# Editing a nanobody against an archaeal PIN domain protein

How does a binder grip a surface where charged and oily side chains lie side by side? Burying a leucine is favorable, but covering a glutamate or lysine strips away water that a polar partner must replace. A nanobody faces this problem on our target, a PIN domain-containing protein from Archaea.

Target sequence: MEKALYDTNVLIDAVKSGKTLNGYTTVLNIVEFPRALELGLTGITPSLEDYLLAIKISQAMVKKGTPVPAVDAIVAAVAMNRELTLITRDKHFEWIKEEFEELNLQSV

Starting nanobody: QVQLVESGGALVQPGGSLRLSCAASGFTLRDVNTRWYRQAPGKEREWVAGMTAFVGEPSYEDSVKGRFTISRDDARNTVYLQMNSLKPEDTAVYYCNVLDRRRYWGQGTQVTVSS

A model of the two together, with the target as the first chain:
């Protein structure tokens, strides 16, 4: 999957299993799990557009009564702004997708 | 109801200028990231320029940098694309785009650059 954006929990699993991944992650995910540097992925630095969309995501999720961590809102925004498929095990992104249908999500 | 309407497309000679407009209704452009895309016949749609919400920071694709300028008029709820030094390869349908809860597109406006 050339258009994949990997969340931290998937990066951890890949390092533990010696699996190779192709595609993207964010610098925030690398900060959470620095060994992700071993995977050779392209690390995206969130842009101002990403932060501004993430604010709208966070506002919507608070209003819905299901607030999400700031990193999750930013990672979702990165995926949406670049039309990447977000690969994750985190249920918070399922809640985001219910409100932001443009999020392409693959739960693993 | 959210609506985006592009206008200003025309036939121009190489080296000419055009200003495209994207008027929004049903939401406030200042509050969202806005982008211009273009699509030439038989080609994939490509990003041209963008402007962030609030602060209005512009960004441009390399081939238009220095020739195109994106701007926003909050009072008119309209984003503009000033296109200078136009080339035949700029020929395309130009679309404005907003991503909020959903992705919204305008109908497009045709720009043709030829002798």
């Amino acid at each position: 999957m050339e258009k994949a954006l990997y969340d931290t929990n998937v990066l951890i699993d890949a390092v533990k299993s010696g699996k190779t991944l192709n595609g993207y992650t964010t610098v925030l995910n690398i900060v959470e799990f620095p060994r992700a540097l071993e995977l050779g992925l392209t690390g995206i630095t969130p842009s101002l557009e990403d932060y501004l969309l993430a604010i709208k995501i966070s506002q919507a999720m608070v209003k819905k009564g299901t607030p999400v961590p700031a990193v999750d809102a930013i990672v979702a925004a990165v995926a949406m702004n670049r039309e990447l498929t977000l690969i994750t095990r985190d249920k918070h992104f399922e809640w985001i997708k219910e409100e932001f249908e443009e999020l392409n999500l693959q739960s693993v | 109801q959210v609506q985006l309407v592009e206008s200003g497309g025309a036939l121009v000679q190489p080296g000419g200028s055009l200003r495209l407009s994207c008027a929004a209704s049903g939401f406030t452009l200042r509050d969202v990231n806005t982008r211009w895309y273009r699509q030439a016949p038989g080609k994939e749609r490509e990003w041209v320029a963008g402007m962030t919400a609030f602060v209005g920071e512009p960004s441009y694709e390399d081939s238009v940098k220095g020739r195109f300028t994106i701007s926003r008029d909050d009072a008119r709820n309209t984003v503009y694309l000033q296109m200078n030094s136009l080339k035949p390869e700029d020929t395309a349908v130009y679309y404005c785009n907003v991503l909020d809860r959903r992705r919204y597109w305008g109908q497009g406006t045709q720009v043709t650059v030829s002798s």

Every structure here is a model, and every effect on binding is a computed judgment of the modelled interface, not a measurement. Residues are numbered sequentially along each chain, not by an antibody scheme. Edits always refer to the binder, and each trial is compared with the running best, initially the starting nanobody.

## Trial 1: V32G, N33R, T34R, R103G

Q: Binder V32 and T34 graze target K56 and E49, respectively. Binder N33 hydrogen-bonds to E49's backbone, while R103 bonds to target M80's backbone and salt-bridges E102. What happens when all four change?

A: Predicted affinity falls sharply, and the variant cannot be placed reliably. Glycine offers none of R103's side-chain interactions, a plausible cause among several.

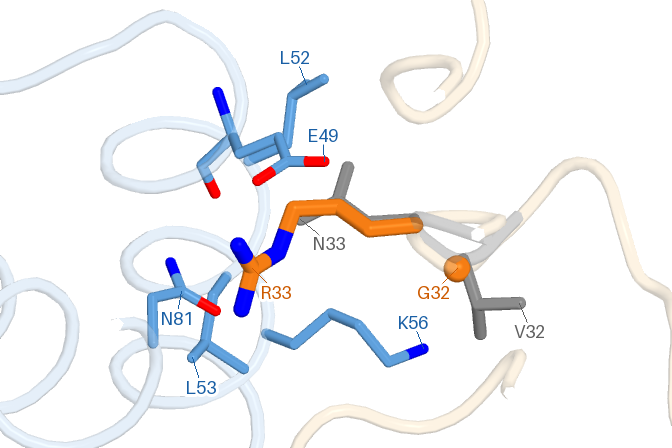
N33R and V32G overlaid on the earlier pose near target E49 and K56, with old side chains gray, new ones orange and target residues blue. In every panel, a dashed line is a polar contact in that particular model; the description keeps to bonds found in a majority of the models.

## Trial 2: D31Y, R35S, A53P, R103M

Q: Binder D31 brushes target K56, and A53 rests on L52. Binder R35 pairs with target E49 and bonds to N81's backbone, and R103 pairs with E102. How do uncharged replacements fare?

A: They are expected to reduce affinity greatly, leaving no dependable binding geometry. Methionine has reach but no charge, and serine is short, so lost salt bridges may be responsible.

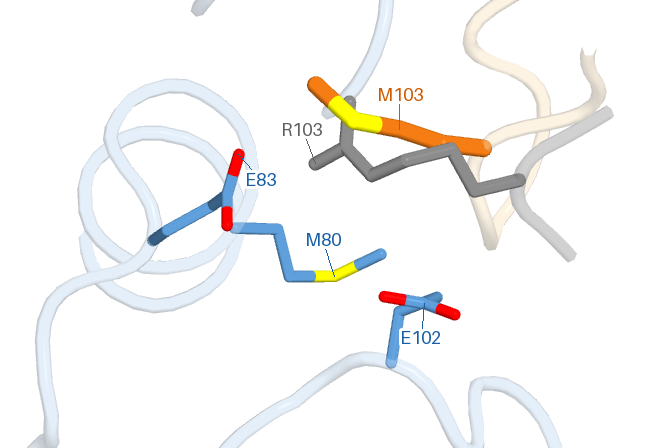
R103M overlaid on the earlier pose beside target M80, E83 and E102.

## Trial 3: R30S, D31E, V32Y, F54W

Q: Binder R30 has no steady partner, D31 and V32 skim target K56, and F54 lies against L52. What does this set do?

A: Affinity is expected to stay about level. Binder E31 gains a backbone hydrogen bond with target K56, Y32 leans on that lysine, and W54 still meets L52. However, binder D100 loses its salt bridge to K56, so gains and losses may cancel.

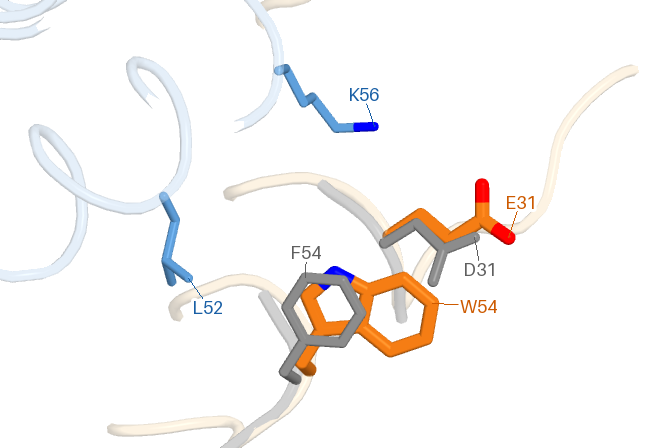
F54W and D31E with target L52 and K56.

## Trial 4: R35Y, L99F, R101K, R102H

Q: Binder R35, R101 and R102 salt-bridge target E49, E99 and E101, respectively. Binder L99 nestles among target L53, M80, N81 and E102. What follows from these replacements?

A: A large drop in affinity is predicted, with no trustworthy complex. Phenylalanine may crowd the leucine's space, and the binder also sheds positive charge opposite an acidic surface.

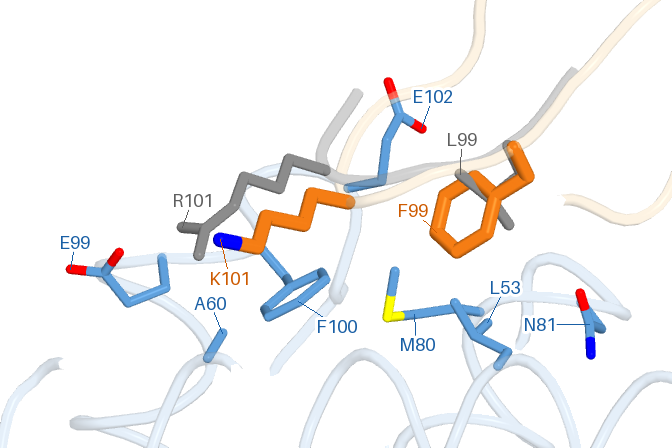
L99F and R101K overlaid on the earlier pose near target L53, M80, E99 and F100.

## Trial 5: R101N

Q: Binder R101 pairs with target E99 and contacts F100. What does a short, neutral amide do here?

A: Expected affinity hardly moves. Binder N101 gives up the salt bridge, keeps the F100 contact and forms backbone-to-backbone hydrogen bonds with target E101 and E102. These may compensate for the lost charge pair. The edit is not kept.

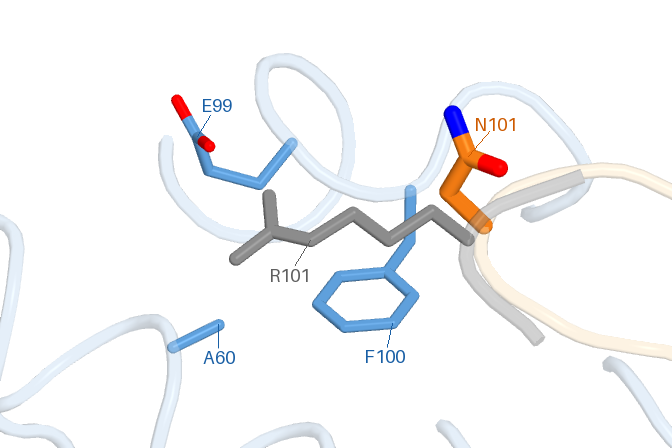
R101N beside target E99 and F100.

## Trial 6: R35Q, F54V, R101W, R103N

Q: Binder R35, R101 and R103 pair with target E49, E99 and E102, while F54 covers L52. How does the interface respond?

A: The edits are expected to reduce affinity severely, and the pose becomes uncertain. Trial 5 shows that the E99 bridge can be spared, which points toward the other losses or tryptophan's bulk.

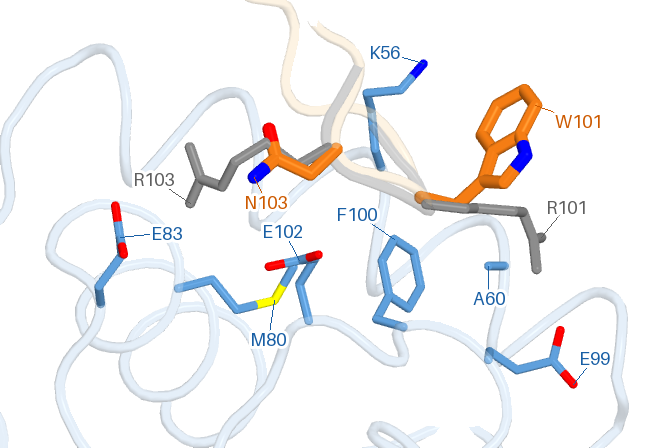
R101W and R103N overlaid on the earlier pose near target M80, E83, F100 and E102.

## Trial 7: D31N, T52R, L99I, R103T

Q: Binder D31 lightly meets target K56, T52 touches L48, L99 contacts L53 and M80, and R103 spans M80, E83 and E102. What is the result?

A: Modelled affinity is far lower, without a credible placement. Threonine lacks R103's reach and charge, and an arginine at 52 may sit poorly against a leucine. Isoleucine's own effect cannot be separated out.

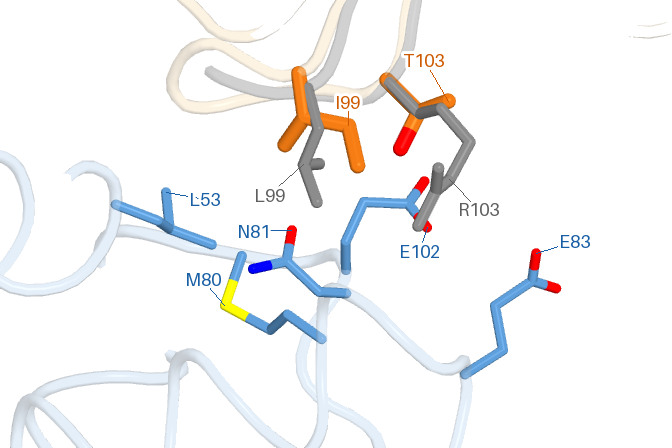
L99I and R103T overlaid on the earlier pose near target L53, M80, E83 and E102.

## Trial 8: D31E

Q: Binder D31 only grazes target K56. What does one more methylene do?

A: No real change in affinity is expected. Binder E31 still just brushes the lysine, so extra reach alone seems insufficient. The starting nanobody remains the running best.

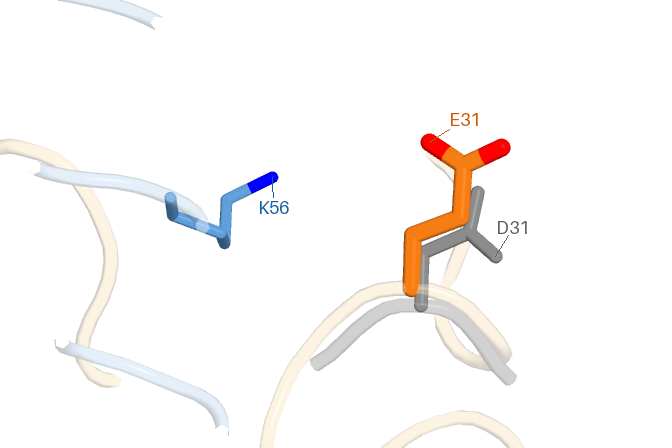
D31E beside target K56.

## Trial 9: N33R, G50E, T52A, L99F

Q: Binder N33 bonds to target E49's backbone, G50 has no steady contact, T52 meets L48, and L99 sits against L53 and M80. How does this combination fare?

A: It is expected to reduce affinity heavily, and no binding mode is convincing. N33R and L99F have each appeared in another unsuccessful set. Both may overfill close contacts, though neither is tested alone.

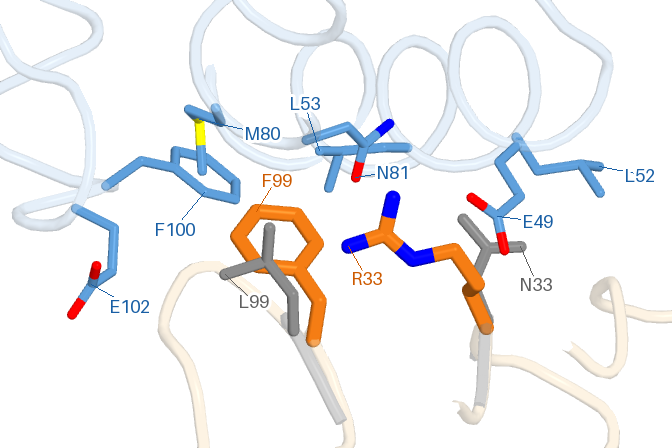
L99F and N33R overlaid on the earlier pose near target E49, L53 and M80.

## Trial 10: R35H, V55W, R101N, R102K

Q: Binder R35, R101 and R102 pair with target E49, E99 and E101, and V55 skims L48. What do these substitutions bring?

A: They are expected to enhance affinity, and all four enter the running best. Binder H35 hydrogen-bonds to target E49, W55 settles on L52, and K102 contacts E101 without a salt bridge. Binder N101 repeats its backbone bonds, and R103 gains one with target E102. Since R101N alone was neutral, the gain probably needs the other edits, perhaps the tryptophan's covering of a leucine.

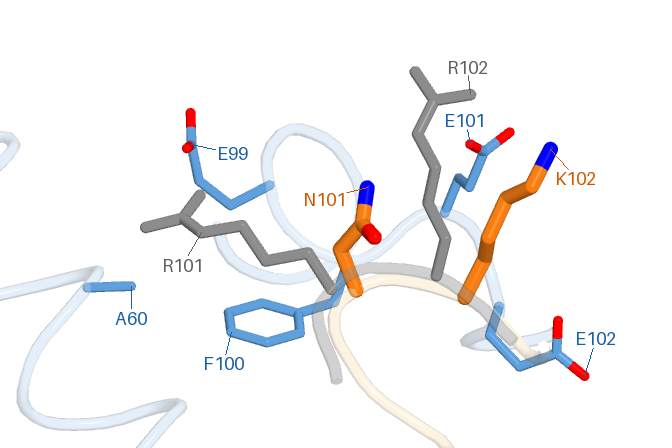
R101N and R102K with target E99, F100, E101 and E102.

## Trial 11: R30S, D31E, V32Y, D100V

Q: Binder R30 has no steady partner, D31 and V32 brush target K56, and D100 salt-bridges it. What happens on changing them together?

A: Predicted affinity rises, and these edits are carried forward. Binder E31 now salt-bridges target K56 and Y32 lies against it, while V100 grazes F100 and S30 stays free. Binder K102 pairs with target E101 and R103 bonds to N81's backbone, though L99 loses touch with N81.

The first three edits also appeared in trial 3. Removing D100 may free the lysine for E31, but the other differences between those designs could matter too.

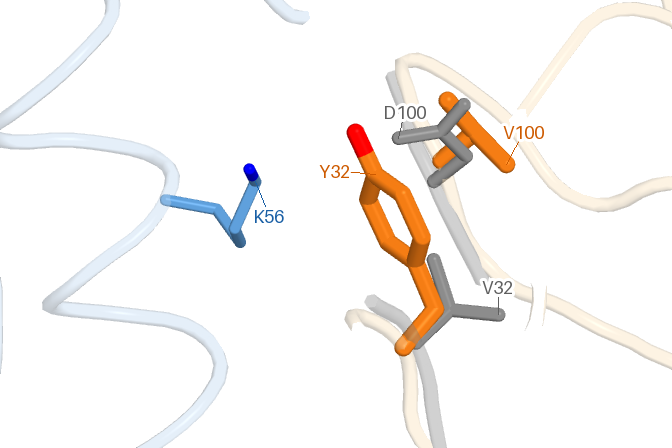
D100V and V32Y with target K56.

## Trial 12: F54W

Q: Binder F54 rests against target L52. What does a larger ring do there, with W55 next door?

A: The edit is expected to enhance affinity and joins the running best. Yet binder W54 makes only slight contact with target L52, so its contacts do not explain the gain.

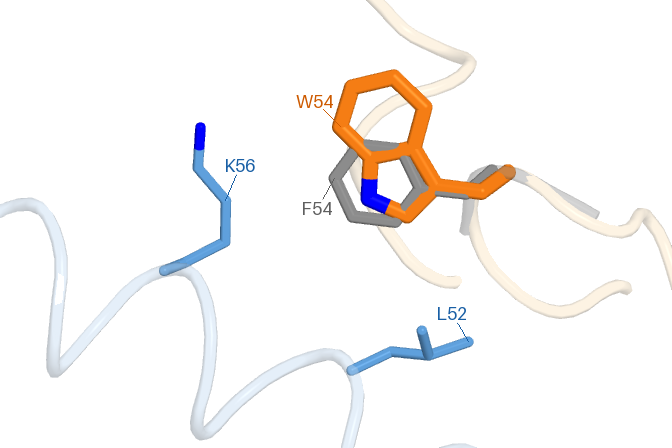
F54W near target L52 and K56.

## Trial 13: Y32S, E57Y, N101T, R103W

Q: Binder Y32 contacts target K56, E57 lies on L48, and N101 bonds to the backbone of E101 and E102. Binder R103 now salt-bridges both target E83 and E102. How do the replacements compare?

A: Expected affinity drops steeply, and the complex is no longer reliably modelled. Tryptophan cannot balance those acids, and serine lacks tyrosine's broad face; either may contribute.

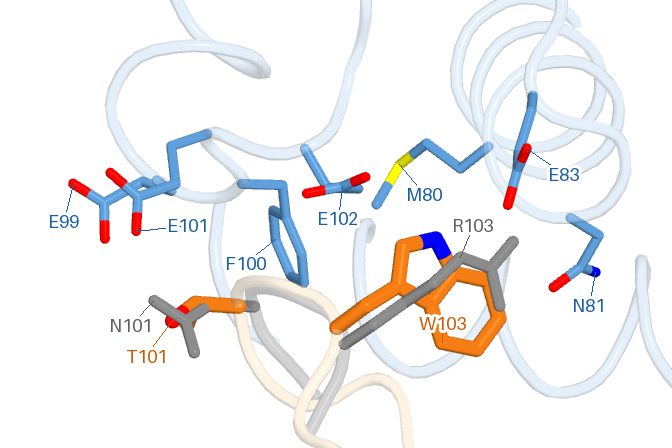
R103W and N101T near target M80, E83, E101 and E102.

## Trial 14: Y32E, H35N, T52D, N101K

Q: Binder Y32 meets target K56, H35 bonds to E49, T52 touches L48, and N101 follows the backbone at E101 and E102. What do these polar substitutions do?

A: A major loss of affinity is predicted, with the pose left in doubt. An aspartate near target L48 and E49 could suffer both dehydration and repulsion, while asparagine at 35 may miss E49.

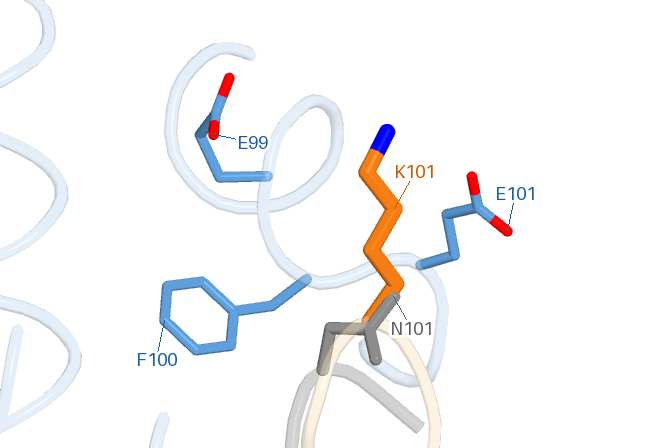
N101K near target E99, F100 and E101.

## Trial 15: Y32V, A53G, N101R, K102R

Q: Binder Y32 and A53 contact target K56 and L52, N101 bonds to the backbone at E101 and E102, and K102 pairs with E101. Three of these edits restore starting residues. What is the effect?

A: The set is expected to reduce affinity markedly, and no pose is secure. Glycine removes a methyl contact and may loosen the loop. The restored residues worked in the starting model but may suit the edited surroundings less well.

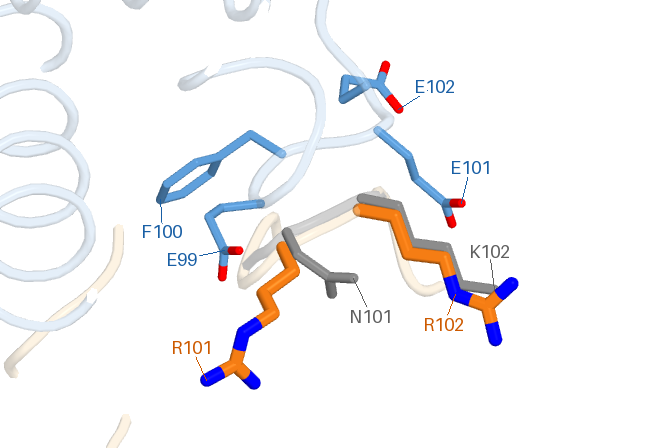
N101R and K102R overlaid on the earlier pose near target E99, E101 and E102.

## Trial 16: Y32M, N33P, W55S, N101L

Q: Binder Y32 meets target K56, N33 bonds to E49's backbone, W55 covers L52, and N101 bonds to the backbone at E101 and E102. Where do these edits lead?

A: They lead to much lower predicted affinity and no reliable placement. Proline cannot donate a hydrogen bond, and serine covers little of a leucine, so several contacts may fail together.

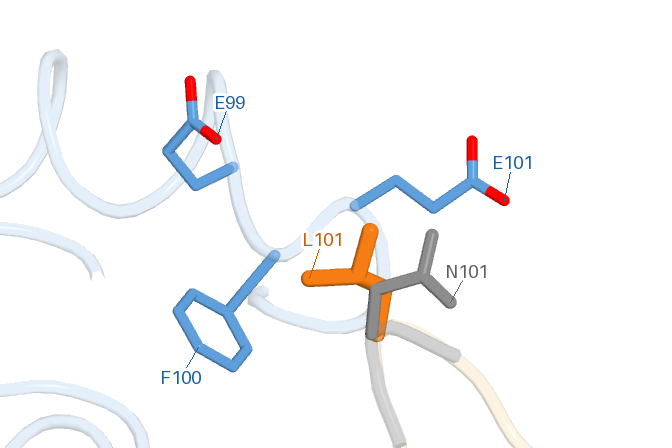
N101L overlaid on the earlier pose near target E99, F100 and E101.

## What the target wants

The overall best design comes from trial 12 and carries R30S, D31E, V32Y, R35H, F54W, V55W, D100V, R101N and R102K. Its interface is confidently modelled, and its predicted affinity is far above that of the start.

Final nanobody: QVQLVESGGALVQPGGSLRLSCAASGFTLSEYNTHWYRQAPGKEREWVAGMTAWWGEPSYEDSVKGRFTISRDDARNTVYLQMNSLKPEDTAVYYCNVLVNKRYWGQGTQVTVSS

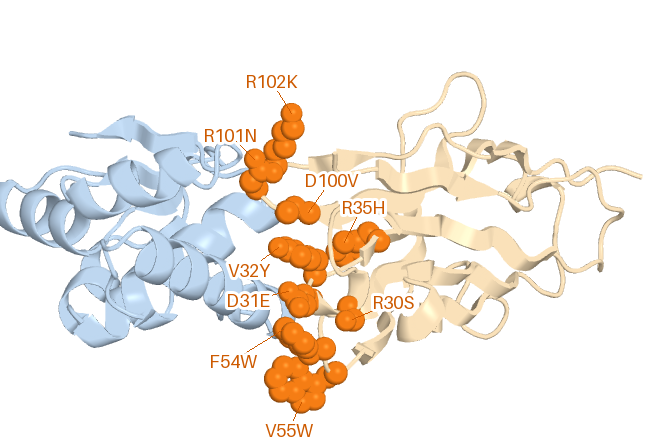
The final complex, with the target pale blue, the binder pale orange and the changed side chains as orange spheres.

In CDR3, the predictions favor binder R103 reaching target E83, E102 and the backbone of M80 and N81, with L99 against L53 and M80. Binder K102 supplies a positive partner for target E101, and N101 allows backbone pairing.

In CDR1, they favor hydrogen bonding from binder N33 and H35 to target E49, and an acid at 31 with an aromatic at 32 around K56. In CDR2, binder T52 and E57 meet target L48, while small A53 and broad W55 cover L52. Tryptophan is also preferred at 54, for unclear reasons.

The predictions argue against replacing binder R103, L99 or N33, putting charge at 52, or placing glycine or proline at 53. Those edits always came with others, so each warning is an inference. Not every salt bridge needs keeping: the favored design does without those of binder R35, D100 and R101.